The target is a DUF4265 domain-containing protein from Bacteroidota: MEKQEVKIWVYDKREKSTTTFYVEQLSENKFRMTDNDLFNCRLTKGTEFETRINNDGHHEIIKIIKESDFITRRFFLSPQYKESDYRVLGDELMNRGGFWQVDFGGIATVNIPKNFEFDVDQVMKELDLNLTEIID

The starting binder is a nanobody, numbered sequentially: EVQLVESGGGLVQPGGSLTLSCAASGFTFSSSIMAWYRQAPGKKRELVAGVVSSGNAHYMDSVKGRFTISRDNAKNSVYLQMNSLRAEDTAVYYCAALVRTQEKPLAAYWGQGTLVTVSS

All structures and outcomes here are computed predictions, untested by experiment.

## Variant 1

Problem. Binder Lys104 has no steady contact, Pro105 grazes target Phe39, and binder Leu106 rests against target Leu38, Phe39 and Asp103. Could serine in place of Lys104 and Leu106, with glutamate in place of Pro105, tighten the hold?

Solution. Yes, a tighter hold is predicted, and this becomes the parent sequence. Ser104 brushes target Thr19 and Thr20, Glu105 has no steady partner, and Ser106 keeps target Phe39. These contacts do not explain the gain.

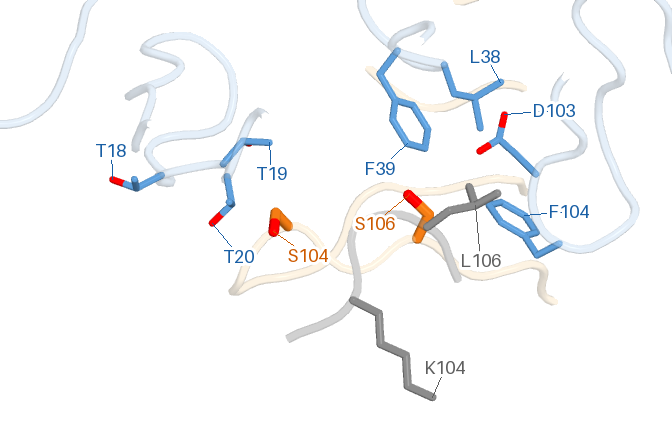
Serine in place of Leu106 and Lys104 (old gray, new orange), near target Thr19 and Phe39 (blue). Only one of the repeated predictions is pictured each time, with dashes for its possible hydrogen bonds; the description keeps to bonds found in a majority of the models.

## Variant 2

Problem. Binder Asn56 hydrogen-bonds to target Asp136 and the Ile135 backbone; binder Val99 and Ser106 adjoin target Phe39. Does aspartate in place of Asn56, with isoleucine in place of Val99 and glycine in place of Ser106, weaken binding?

Solution. Yes, predicted binding weakens, and no reliable pose emerges. Target Asp136 may repel the new aspartate.

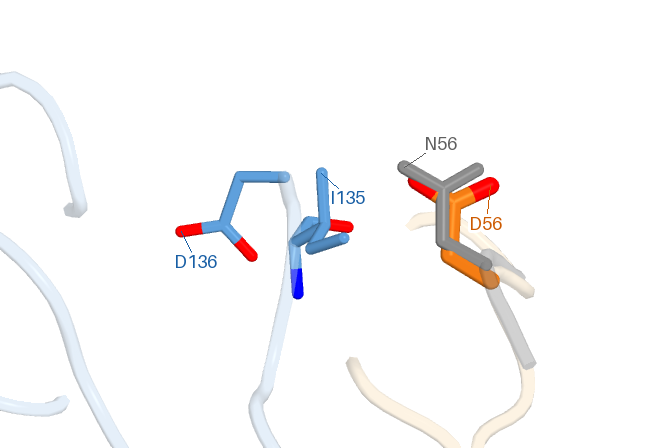
Aspartate in place of Asn56, near target Ile135 and Asp136.

## Variant 3

Problem. Binder Ser31 hydrogen-bonds to target Glu15, Leu98 meets target Gly106 and Ile107, and Arg100 forms a salt bridge with target Asp37. What consequence follows from lysine in place of Ser31, isoleucine in place of Leu98 and leucine in place of Arg100?

Solution. Modelled binding becomes much weaker. The pose is uncertain, but leucine cannot form the salt bridge, a plausible cost.

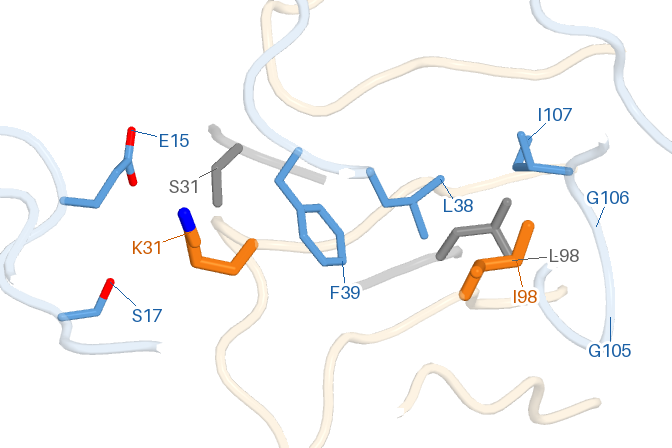
Isoleucine in place of Leu98 and lysine in place of Ser31, near target Ile107 and Glu15.

## Variant 4

Problem. Binder Arg100 also lies against target Thr19 and Phe39, which binder Ser104 and Ser106 respectively touch. With lysine in place of Arg100 and tyrosine in place of both serines, is affinity lost or gained?

Solution. Much predicted affinity is lost, leaving no dependable pose. Lysine keeps the charge but may miss arginine's geometry, or the tyrosines may crowd the loop.

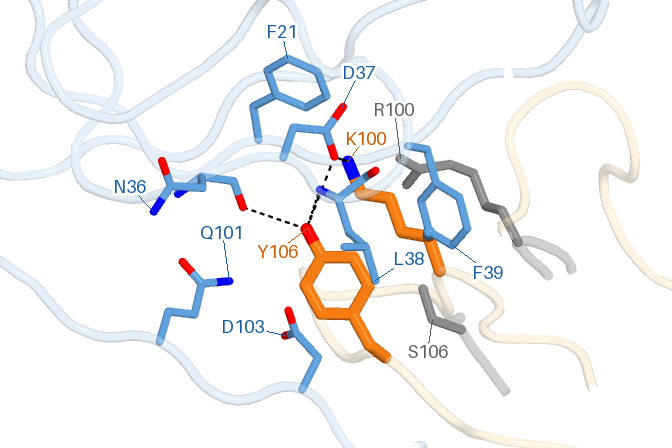
Tyrosine in place of Ser106 and lysine in place of Arg100, near target Asp37 and Phe39.

## Variant 5

Problem. Binder Ser31 bonds to target Glu15, Ile33 contacts target Leu38 and Phe76, and Ser54 skims target Asp136. What happens with glutamate in place of Ser31, valine in place of Ile33 and asparagine in place of Ser54?

Solution. Computed affinity falls sharply. The new contacts are unresolved, but repulsion from target Glu15 and valine's shorter reach could both contribute.

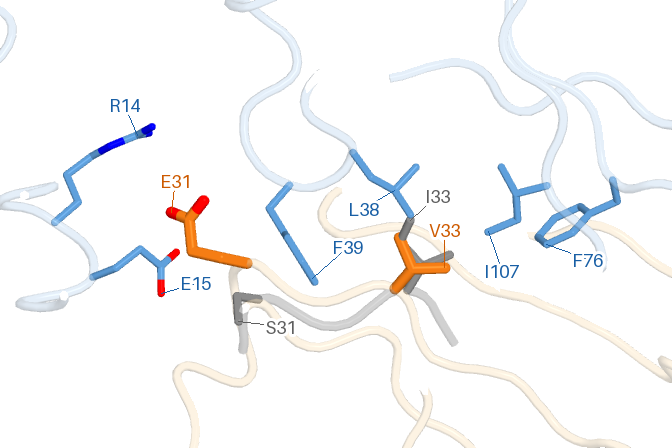
Glutamate in place of Ser31 and valine in place of Ile33, near target Glu15 and Phe76.

## Variant 6

Problem. Binder His58 contacts target Phe76, Ile134 and the Ile135 backbone; binder Leu98 meets target Gly106 and Ile107; binder Ala107 lacks a steady partner. What affinity change is expected from phenylalanine in place of His58, alanine in place of Leu98 and tyrosine in place of Ala107?

Solution. None to speak of, so the parent sequence stays. Phe58 keeps the ring packing without the backbone hydrogen bond. The pose shifts: binder Tyr37 leaves target Leu77 and Pro79, while binder Ile33, Ala35 and Ala98 reach target Phe104, perhaps compensating.

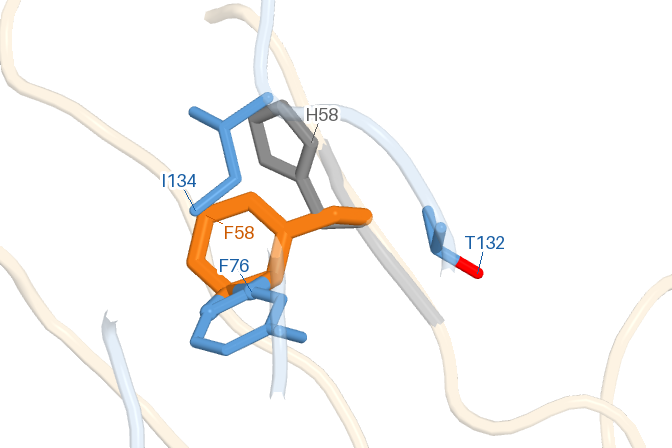
Phenylalanine in place of His58, near target Phe76 and Ile134, with the parent overlaid on the new pose.

## Variant 7

Problem. Binder Ser31, Ser104 and Ser106 touch target Glu15, Thr20 and Phe39, respectively. Could glycine in place of Ser31, aspartate in place of Ser104 and threonine in place of Ser106 tighten the hold?

Solution. No, the predicted hold stays similar, and the parent sequence remains. Asp104 gains hydrogen bonding to target Thr20, possibly offsetting the bond lost at target Glu15.

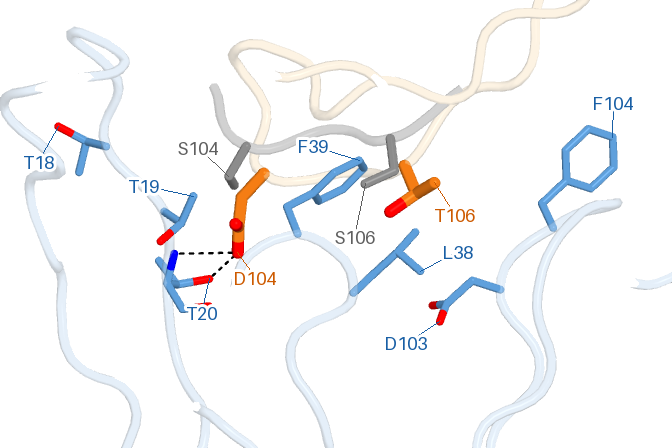
Aspartate in place of Ser104 and threonine in place of Ser106, near target Thr20 and Phe39.

## Variant 8

Problem. Binder His58 rests against target Phe76 and Ile134, and binder Ser106 against target Phe39. Does valine in place of His58, with phenylalanine in place of Ser106 and glutamate in place of the unengaged Ala107, weaken binding?

Solution. Yes, severe weakening is predicted, without a trustworthy pose. Losing the ring at position 58 or adding one at 106 may spoil the fit.

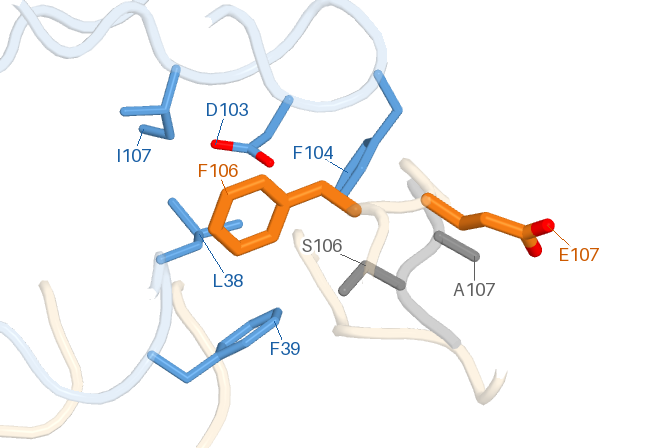
Phenylalanine in place of Ser106 and glutamate in place of Ala107, overlaid on the parent's pose near target Phe39 and Asp103.

## Variant 9

Problem. Binder Asn56 bonds to target Ile135 and Asp136, Leu98 meets target Gly106 and Ile107, and Ala108 grazes target Phe104. What consequence follows from serine in place of Asn56 and Ala108, with tyrosine in place of Leu98?

Solution. Predicted binding becomes much stronger, making this the parent sequence. Tyr98 keeps leucine's partners and adds target Phe104, while Ser56 retains the Ile135 backbone bond. Binder Leu47, His58 and Asp61 gain hydrogen bonds to target Ser78, Glu133 and Asn130, respectively; binder Tyr37 and His58 lose theirs to target Leu77 and Ile135. Aromatic packing may help, though no substitution is tested alone.

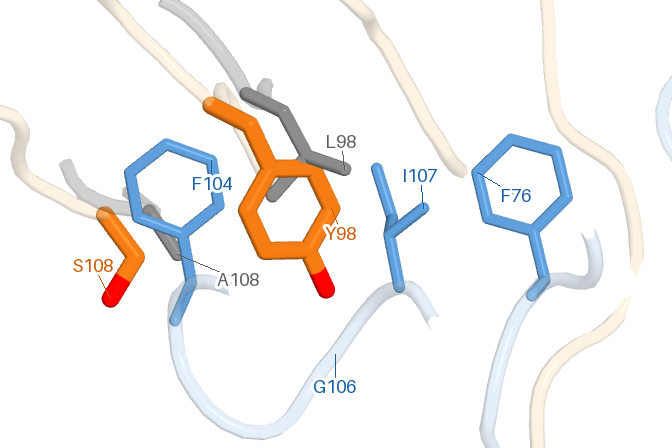
Tyrosine in place of Leu98 and serine in place of Ala108, near target Phe104 and Ile107.

## Variant 10

Problem. Binder Gly50 skims target Phe76, Glu103 lies against target Trp9, and Ser104 brushes target Thr19. Is affinity lost or gained with isoleucine in place of Gly50, histidine in place of Glu103 and tyrosine in place of Ser104?

Solution. A large loss is computed. The binder cannot be placed reliably, but isoleucine may need more room than target Phe76 leaves.

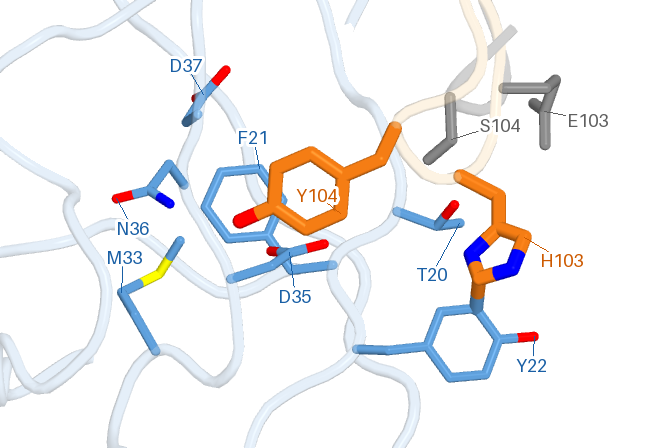
Tyrosine in place of Ser104 and histidine in place of Glu103, near target Thr20 and Phe21.

## Variant 11

Problem. Binder Ile33 contacts target Phe39, Phe76 and Ile107; binder Tyr98 covers target Phe104, Gly106 and Ile107; binder Ser104 grazes target Thr19. What happens with methionine in place of Ile33, tryptophan in place of Tyr98 and leucine in place of Ser104?

Solution. Modelled affinity falls. Trp98 adds target Phe76, but Met33 trades target Phe39 and Phe76 for Leu38, Leu104 finds no steady partner, and binder Ser54 loses its bond to target Asp136. The larger side chains may fit this hydrophobic patch less snugly.

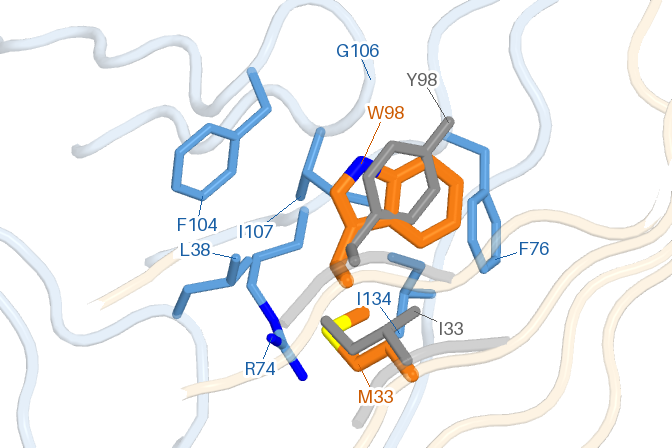
Tryptophan in place of Tyr98 and methionine in place of Ile33, near target Leu38 and Phe76.

## Variant 12

Problem. Binder Gly50, Tyr59 and Ser104 lightly touch target Phe76, Thr132 and Thr19, respectively. What affinity change is expected from leucine in place of Gly50, serine in place of Tyr59 and histidine in place of Ser104?

Solution. A large decrease is expected. His104 bonds to the target Thr20 backbone and Leu50 presses against target Phe76, but binder Ile33 loses target Phe76 and Ile107, and binder Lys44 loses target Gln80. Bulk at position 50 may displace existing packing, consistent with variant 10.

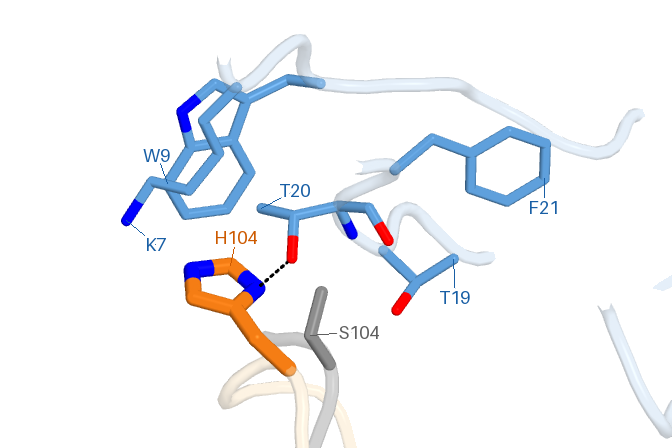
Histidine in place of Ser104, near target Thr19 and Thr20.

## Variant 13

Problem. Binder Ser31, Ser104 and Ser106 touch target Glu15, Thr19 and Phe104, respectively. Could phenylalanine in place of Ser31, glutamine in place of Ser104 and methionine in place of Ser106 tighten the hold?

Solution. No, the modelled hold is similar, so the parent sequence stays. Phe31 and Met106 reach target Phe39, and Gln104 bonds to target Thr20. Losing the hydrogen bond to target Glu15 and immobilizing flexible side chains may cancel these gains.

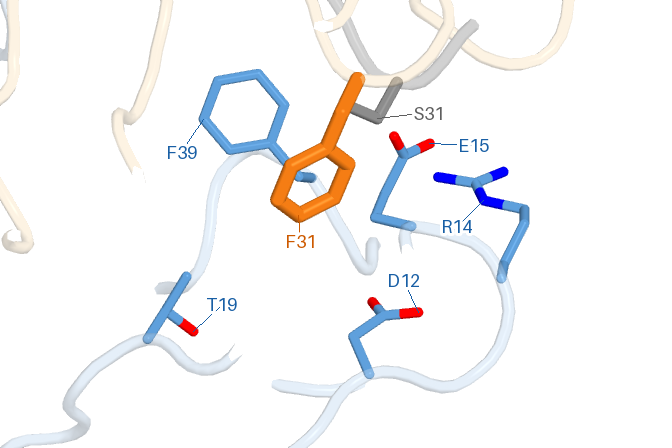
Phenylalanine in place of Ser31, near target Glu15 and Phe39.

## Variant 14

Problem. Binder Ser56 and His58 bond to the target backbone at Ile135 and Glu133, and binder Tyr98 meets target Phe104. Does asparagine in place of Ser56, with phenylalanine in place of His58 and leucine in place of Tyr98, weaken binding?

Solution. Yes, predicted binding weakens greatly, with no convincing pose. Undoing two substitutions from variant 9 probably contributes. Phe58, tolerated in variant 6, may cost more here because it cannot bond to target Glu133.

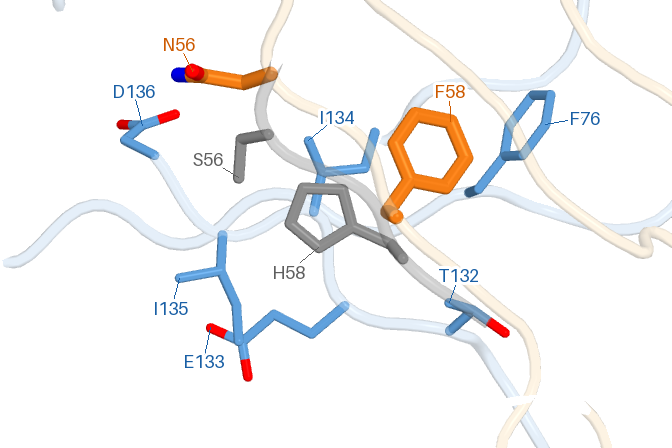
Phenylalanine in place of His58 and asparagine in place of Ser56, near target Glu133 and Ile135.

## Variant 15

Problem. Binder Ala35 grazes target Phe76, Ser104 skims target Thr19, and Ser53 lacks steady contact. What consequence follows from methionine in place of Ala35, tryptophan in place of Ser53 and asparagine in place of Ser104?

Solution. Computed binding becomes much weaker. Methionine may crowd target Phe76, though the uncertain pose leaves the cause open.

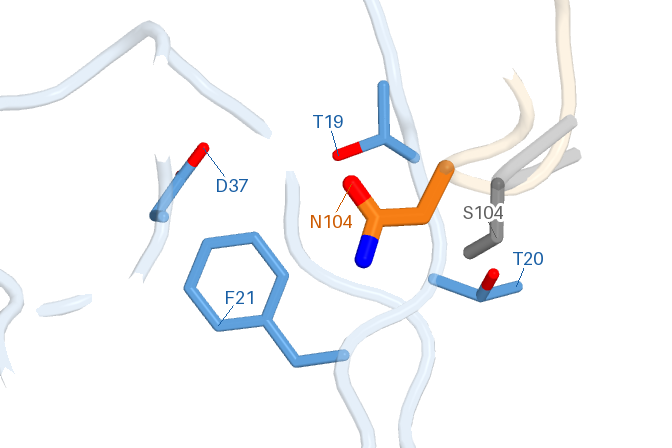
Asparagine in place of Ser104, near target Thr19 and Thr20.

## What the predictions favor

Variant 9 ranks best, far above the start, with a moderately confident predicted interface. It carries Ser56, Tyr98, Ser104, Glu105, Ser106 and Ser108: EVQLVESGGGLVQPGGSLTLSCAASGFTFSSSIMAWYRQAPGKKRELVAGVVSSGSAHYMDSVKGRFTISRDNAKNSVYLQMNSLRAEDTAVYYCAAYVRTQESESASYWGQGTLVTVSS

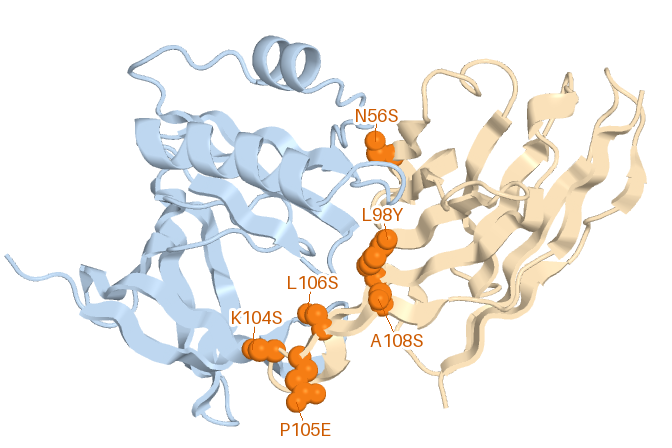
The final complex, with target pale blue, binder pale orange and substituted side chains as orange spheres.

Because substitutions come in groups, each preference is an inference. The predictions favor covering target Phe39, Phe76, Phe104 and Ile107 with a branched hydrophobic residue at binder position 33 and tyrosine at 98. Around this patch, they favor binder Arg100 pairing with target Asp37, hydrogen-bonding side chains such as binder Ser56 and His58 along the target backbone at 133–135, and framework positions 37 and 44–47 against target residues 78–80.

Binder positions 31, 104 and 106 accept several side chains, though extra contacts there bring no evident gain. The predictions disfavor bulk at binder positions 50 and possibly 35, tyrosine at 104, aromatic rings at 106, replacement of Arg100, and acidic residues facing target Glu15 or Asp136.